Q: The target is a FecR domain-containing protein: MPNRTWITRFVVDRRGFFYAAIGAILPALKIRPASAAEEVGSVQEVKGDAFAEAEGRRRNLQRSAPLFLKDIVATGPDARLVLHLGSATTLQLGSSARLTIDRFLVNVGGDITLQSGPILFDRSEDAAPVDMQFHGSFGLIAVRGTRFFAGPSAGVFGVFVARGAVTVSAAGTEVVVRAGEGTNIPLMGGAPSAPTPWGAERIRNAMQSVQ

The starting nanobody, numbered sequentially, is: QVQLVESGGGLVQAGGSLRLSCAASGRTDSISIMGWYRQAPGKQRELVAAITGDNSIYYGDFVKGRFTISRGNAKNTVYLQMNSLSVEDTAVYYCAAKEGRPRQVKISDESAYDYWGQGTQVTVSS

A model of the two together, with the target as the first chain:
């Protein structure tokens, strides 16, 4: 005799609950936007554990989940997260990454506090460049319309540019990193190294850490 | 092809404040760094503050939060708000600018800067 697991799965028979949950979610979403939270993007893909934190509250991130201004976004061990910010910017987070979306204005740019990487930033070549800044204990990374990696690499904090150029400022020194090059910032803080080409293995390891 | 003109210097009592301005004219669209240096009698010129086109801000160690650099609306003007002034702040204050985006630059290296103003005297009396 088959037990009706969908009766114990009252969830199916609670299609009204599902509609009520959707309806409750919709009123809650209306309440959330009314609390001045500005939606800046959404989750494109997630593998493993990923969360957003706002005002001391944590929520799990799933595909299509909205992202809001001032969200602290974090990934667990072995996690991968792909975000869309606006229509033309993709931000990938690897394992144990953490960042805050401090400011973001579509077609203008924004500011991100990067507590820990690894990350891969990519602004579509078909879109107008925007001014983005990434702040952290490492210093400042200023970008305009690039594809770049930032995060742990070869025992230091690495910044590698796949496309375009970025400006890295730390400890009173500023470098311009061009496509195919990277710079090293000591993990204790310090000046960025003179940009040099990264070897293929280092590039591969960095990209694997976010993809 | 860039001229820098400082203003706002003068005599002030210890504990007082001054606001310096630097206006750049000419081919200003290629300027990547603007800043303030000072030189007291018998001392080497030293960085006070600098701001880049990407809005990175640098201060000399002696500033200790007393001074603030900012950029004007026209972006070819920078200001130095100097608070809690002491006699050790007496110096000629120079505006400086860097043209172009070098591959690497140390902000405190005065030889990196391409243009210099004539300077404005700041005198702090006890």
């Amino acid at each position: 005799m088959p037990n009706r697991t969908w009766i114990t799965r009252f969830v199916v028979d609670r299609r009204g609950f599902f509609y009520a949950a959707i309806g409750a979610i919709l009123p809650a979403l209306k309440i959330r936007p009314a609390s001045a939270a500005e939606e800046v993007g959404s989750v494109q893909e997630v593998k493993g554990d990923a969360f957003a934190e706002a005002e001391g509250r944590r929520r799990n991130l799933q595909r299509s989940a909205p992202l809001f201004l001032k969200d602290i976004v974090a990934t667990g061990p072995d996690a991968r997260l792909v975000l869309h910010l606006g229509s033309a910017t993709t931000l990938q987070l690897g394992s144990s990454a953490r960042l805050t979306i401090d400011r973001f204005l579509v077609n203008v740019g924004g500011d991100i506090t990067l507590q820990s990487g690894p990350i891969l930033f990519d602004r579509s070549e078909d879109a107008a460049p925007v001014d983005m800044q990434f702040h952290g204990s490492f210093g400042l990374i200023a970008v305009r319309g690039t594809r770049f990696f930032a995060g742990p690499s070869a025992g230091v904090f690495g910044v590698f540019v796949a496309r375009g150029a970025v400006t890295v400022s730390a400890a009173g020194t500023e470098v311009v990193v061009r496509a195919g090059e990277g710079t090293n910032i000591p993990l204790m803080g310090g000046a960025p190294s003179a940009p040099t080409p990264w070897g293929a293995e280092r590039i591969r390891n960095a990209m694997q850490s976010v993809q | 092809q860039v001229q820098l003109v400082e203003s706002g210097g003068g005599l002030v009592q210890a504990g007082g404040s001054l606001r310096l301005s630097c206006a750049a004219s000419g081919r200003t669209d290629s300027i990547s760094i603007m800043g303030w240096y000072r030189q007291a009698p018998g001392k080497q010129r030293e960085l006070v503050a600098a701001i880049t086109g990407d809005n990175s801000i640098y201060y000399g160690d002696f500033v200790k939060g007393r001074f603030t650099i900012s950029r004007g609306n026209a972006k070819n003007t920078v200001y130095l708000q100097m608070n809690s002034l002491s006699v050790e702040d007496t110096a000629v204050y120079y505006c400086a600018a860097k043209e172009g985006r070098p591959r690497q630059v140390k902000i405190s290296d005065e030889s990196a800067y391409d243009y210099w103003g004539q300077g404005t005297q700041v005198t702090v009396s006890s």

A: All structures and binding changes here are computed predictions, with no measurement to confirm them.

Q: The first trial is R103Y in the binder's CDR3. The arginine pairs backbones with target V176, forms a salt bridge with target E181 and lies against the like-charged target R178. How does tyrosine fare?

A: It ranks lower, so the start remains the baseline. The variant cannot be placed reliably on the target, which leaves loss of the salt bridge as only a possible cause.

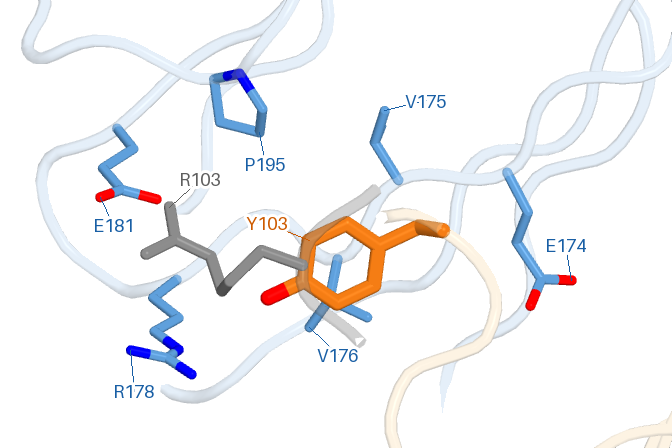
R103Y is overlaid on the earlier pose near target V176, R178 and E181, with the old side chain gray, the new one orange and target residues blue. These views use one predicted model apiece and draw its polar contacts as dashes; the text follows the consensus of the predictions, so the two can differ.

Q: What about S56G in CDR2, where serine only grazes target L140 and S169?

A: It is predicted to improve binding and becomes the baseline. Glycine still grazes L140, while binder T52 and Y58 gain hydrogen bonds to target E174, and T52 also rests against it. Glycine's flexibility may let its neighbors settle around that glutamate.

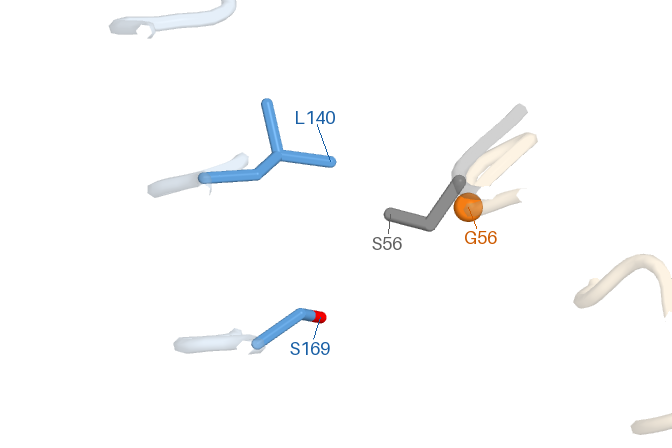
S56G is shown with target L140 and S169.

Q: So binder T52 in CDR2 now touches and hydrogen-bonds to target E174. What does T52L do?

A: It ranks far lower, with no dependable model of the complex. Leucine is larger and has no hydroxyl, so it may crowd the carboxylate while offering it no partner.

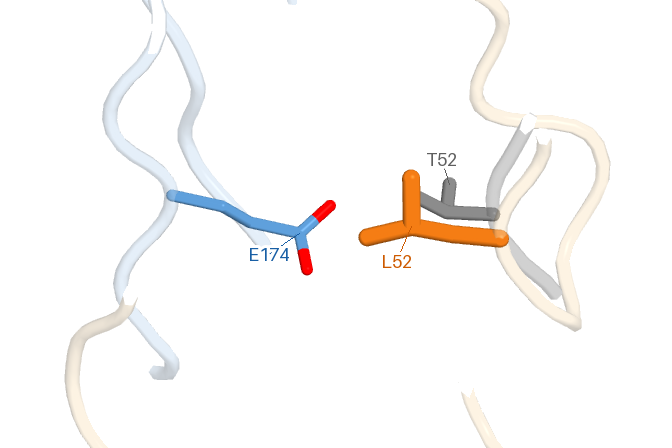
T52L is shown beside target E174.

Q: Next is S32Y/D54S. S32 in CDR1 has no consistent contact. D54 in CDR2 leans on target A142 and hydrogen-bonds to target T167 and, through backbone, to target Q133. What happens?

A: The pair ranks higher and is carried forward. Y32 lies against target E174, S54 lies against target T167, and both hydrogen-bond to E174. Adding hydroxyls and removing a negative charge near a glutamate plausibly helps, though neither substitution can be credited alone.

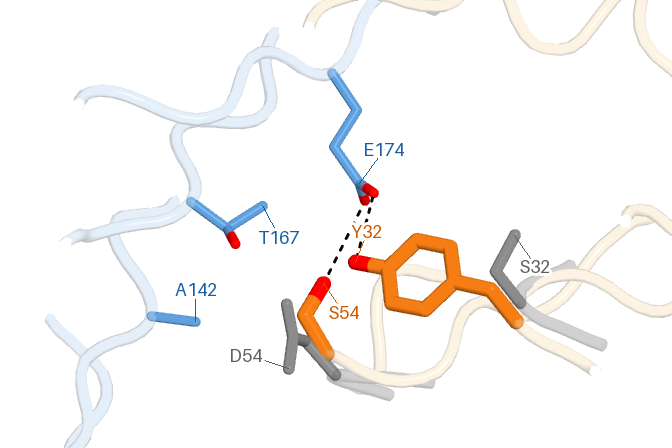
S32Y/D54S is shown with target A142, T167 and E174.

Q: And T52V/R103Q? The threonine bonds to target E174, while the arginine engages target V176, R178 and E181.

A: Together they are predicted to impair binding severely. V52 hardly reaches E174, and binder S54 and Y58 lose their bonds to it. Q103 keeps the backbone pairing and meets target P195, but has a hydrogen bond to E181 in place of the salt bridge. Either set of losses could be responsible.

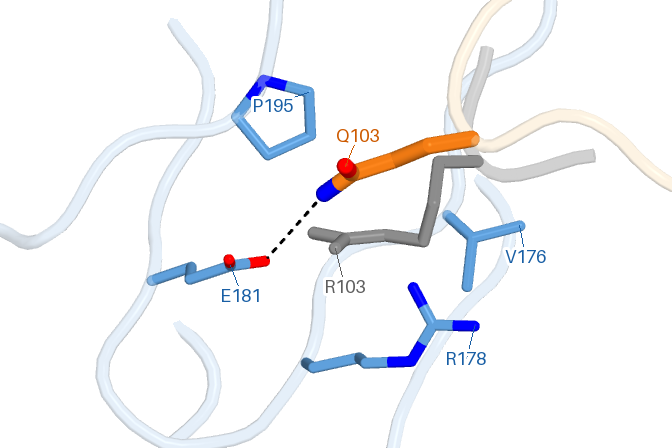
R103Q is shown with target V176, R178, E181 and P195.

Q: What if T52N puts another polar group where threonine meets target E174?

A: That ranks lower. Asparagine retains a hydrogen bond but loses the close fit, and binder S54 loses contact with target T167 and E174. Threonine's shape seems to matter along with its polarity.

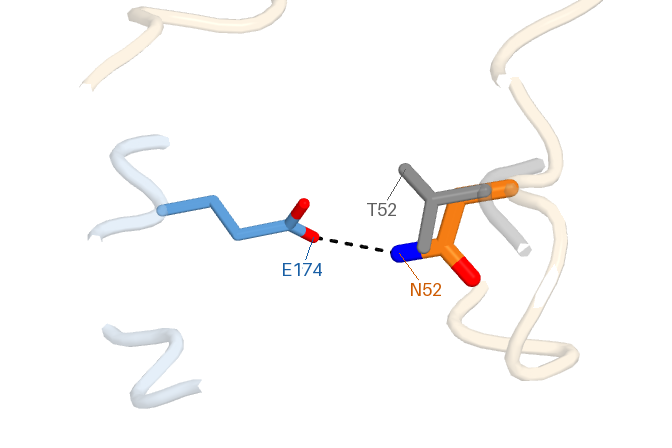
T52N is shown next to target E174.

Q: V105 in CDR3 pairs its backbone with that of target E174. How does V105Y do?

A: It falls far below the baseline, and its placement is uncertain. A bulky ring may be incompatible with the strand-like pairing, but no contacts are available to confirm that.

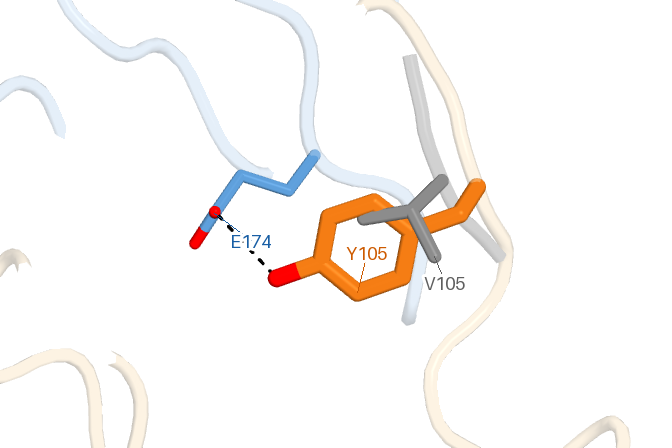
V105Y is shown with target E174.

Q: R101 in CDR3 hydrogen-bonds to target T167 and lies against target V176. What comes of R101G?

A: The prediction is impaired binding. Glycine makes no lasting contact, and binder Y32 no longer rests on target E174. Removing the side chain may loosen the loop and its surroundings.

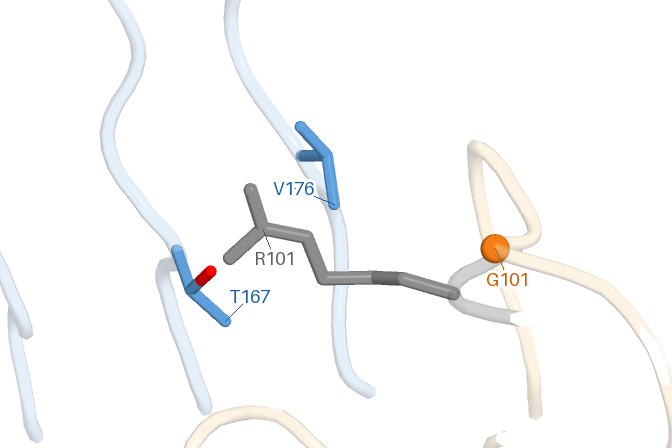
R101G is shown with target T167 and V176.

Q: S54D/R101P replaces that same arginine, plus the serine that touches target T167 and bonds to target E174. Where does it rank?

A: Much lower. D54 bonds to T167 but brings its negative charge near E174, P101 only brushes target V176, and binder Y32 again loses its close fit. Charge repulsion and proline's rigid backbone are both plausible causes, and this trial cannot separate them.

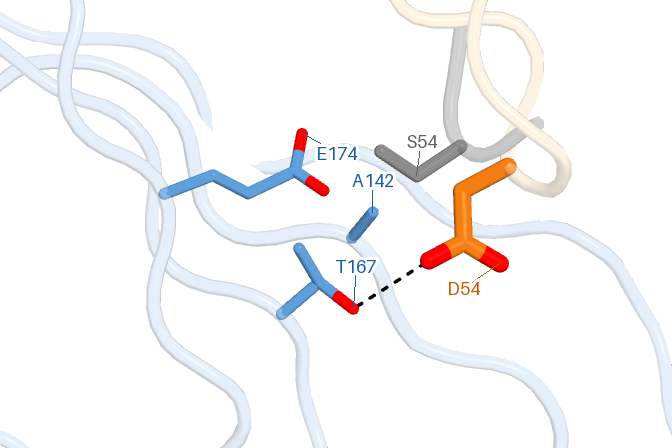
S54D is shown with target A142, T167 and E174.

Q: How about R101W, with a large ring where arginine meets target T167 and V176?

A: Tryptophan ranks lower. It stays against V176 without the bond to T167. Nonpolar contact alone appears insufficient, perhaps because a rigid ring fits less easily than a flexible chain.

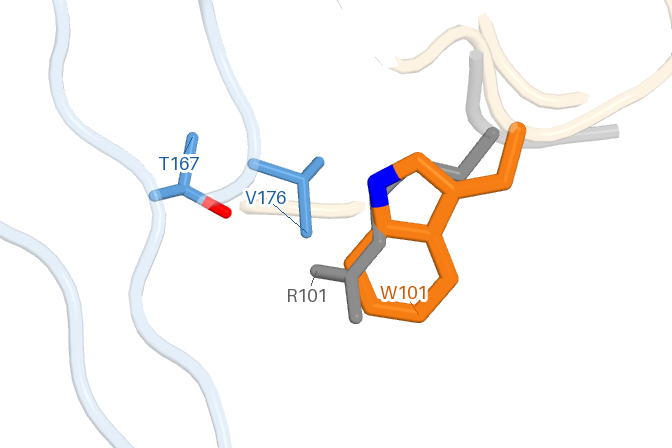
R101W is shown near target T167 and V176.

Q: In S54T/G56A, the serine contacts target T167 and E174, while the glycine has no stable contact in this baseline. What do the added methyl groups do?

A: The ranking is essentially unchanged, and the baseline stays. T54 meets target A142 and makes a backbone hydrogen bond with target Q133, while A56 skims target L140, S169 and E174. Binder T52 loses its hold on E174, so gains and losses may cancel.

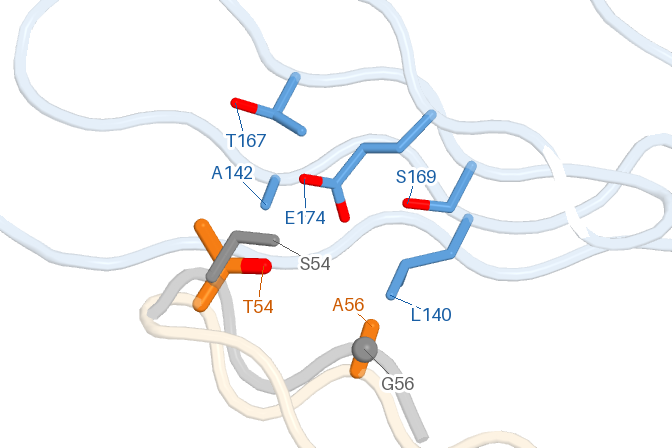
S54T/G56A is shown with target L140, A142, T167, S169 and E174.

Q: I107 in CDR3 shares a backbone hydrogen bond with target G172. What is the effect of I107L?

A: It is predicted to improve binding greatly and joins the baseline. Leucine keeps the bond and nestles against G172. Binder Y58 gains contact with target A171 while giving up hydrogen bonds to target S169 and E174. Branching farther from the backbone may suit this target loop, although the contacts do not fully explain so large a gain.

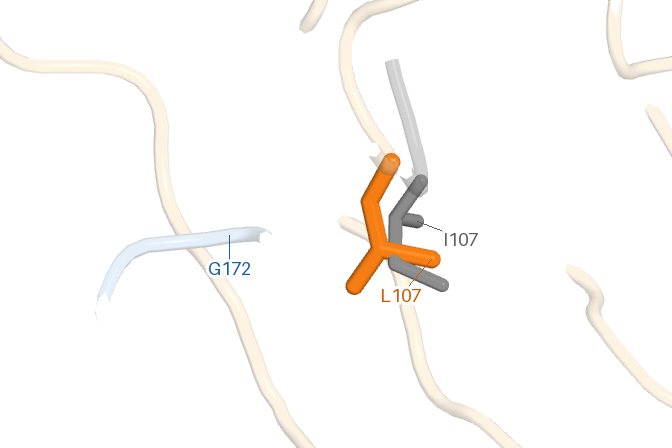
I107L is shown beside target G172.

Q: On this baseline, how does V105N fare where valine pairs with the backbone of target E174?

A: It ranks far lower. The backbone bond survives, so the contacts offer no explanation. Asparagine favors extended strands less than valine does, which might make this conformation costlier to hold.

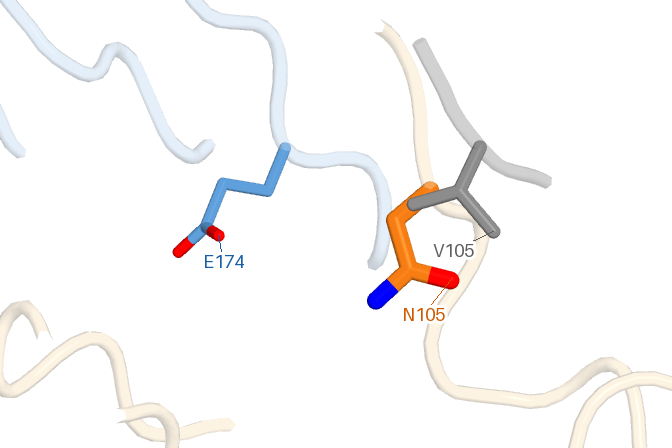
V105N is shown with target E174.

Q: T52R puts a positive charge where threonine touches and bonds to target E174. What is the result?

A: A large predicted impairment of binding, with no trustworthy placement. Despite its complementary charge, arginine is probably too long for a site that seems to prefer a compact hydrogen-bond donor.

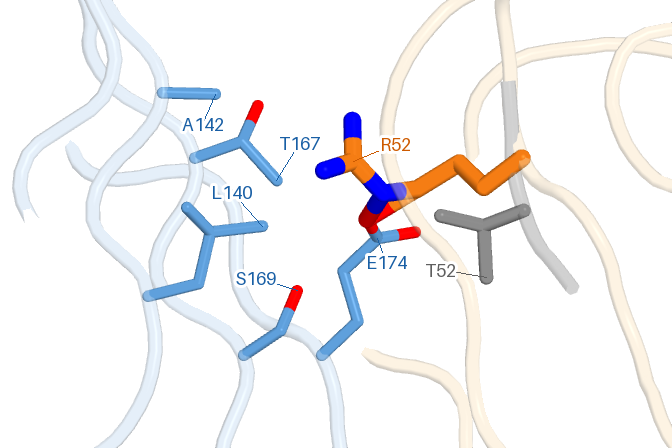
T52R is shown with target L140, A142, T167, S169 and E174.

Q: And V105R, at the valine whose backbone pairs with the same target glutamate?

A: This also ranks far lower, and its binding geometry is unresolved. A long, charged side chain may support the paired backbone less well than compact valine.

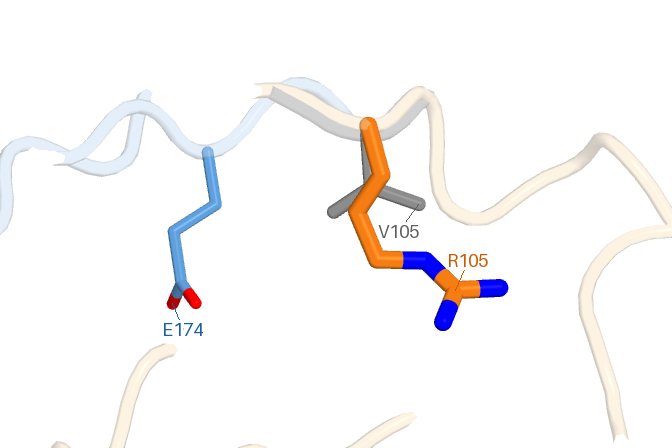
V105R is shown near target E174.

Q: What does R101V do, given the arginine's bond to target T167 and contact with target V176?

A: It ranks about level with the baseline and is not adopted. Valine only brushes V176, so the T167 bond appears dispensable, at least with binder L107 present. Valine may preserve the loop's shape better than glycine or tryptophan, but those trials use an earlier baseline.

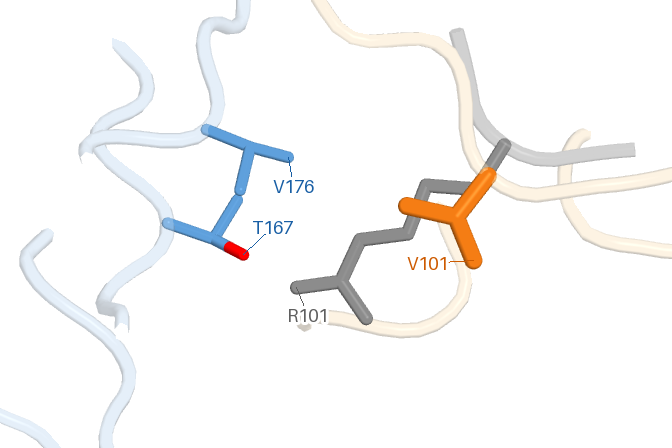
R101V is shown with target T167 and V176.

Q: V105I adds a single carbon to the residue paired with target E174. How does that compare?

A: Isoleucine ranks lower, with the backbone bond intact. Its drop is smaller than those of tyrosine, asparagine and arginine, suggesting that valine-like branching helps but size also matters.

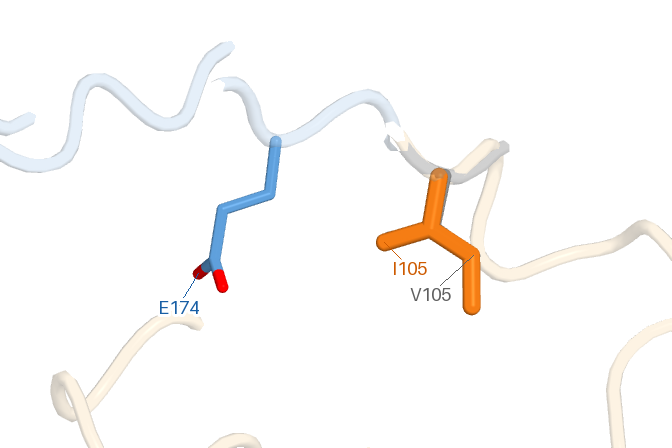
V105I is shown beside target E174.

Q: What about R103Y on the current baseline, where arginine still engages target V176, R178 and E181?

A: Predicted binding is about the same, and arginine stays. Tyrosine keeps the backbone pairing and lies against V176 and R178. That contact, along with relief from charge repulsion, may offset the lost salt bridge. The same substitution ranks lower on the starting design, so its effect seems to depend on the rest of the binder.

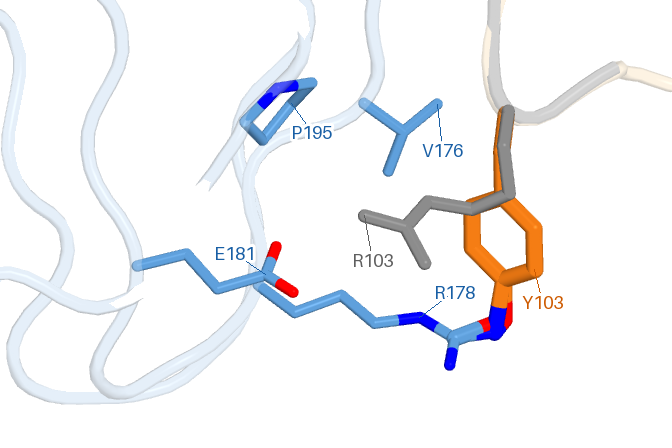
R103Y is shown with target V176, R178, E181 and P195.

Q: Which design ranks highest overall?

A: The one carrying S32Y/D54S/S56G/I107L, which ranks far above the start and has a confidently modelled interface: QVQLVESGGGLVQAGGSLRLSCAASGRTDSIYIMGWYRQAPGKQRELVAAITGSNGIYYGDFVKGRFTISRGNAKNTVYLQMNSLSVEDTAVYYCAAKEGRPRQVKLSDESAYDYWGQGTQVTVSS

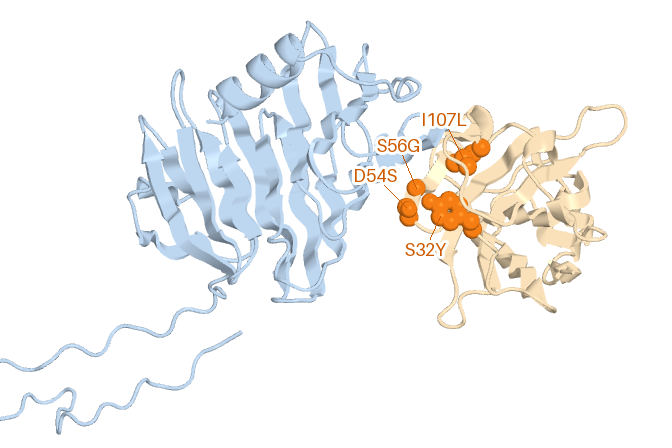
The final complex is shown with the target pale blue, the binder pale orange and side chains that differ from the start as orange spheres.

Q: What does this target want from a binder?

A: The predictions favor a CDR3 that runs alongside a target strand, with binder positions 103, 105 and 107 pairing backbones with target V176, E174 and G172, and binder Q104 resting on target V175 and A194. Valine is preferred at 105, and leucine over isoleucine at 107. Arginine suits 101 and 103, though the best design tolerates either V101 or Y103.

They also favor neutral hydroxyl groups around target E174 and T167, supplied by binder Y32, T52 and S54, with glycine rather than serine at 56. They disfavor enlarging T52 or removing its hydroxyl, replacing V105 with a bulkier or polar residue, putting glycine or tryptophan at 101 and, less certainly, placing a negative charge at 54.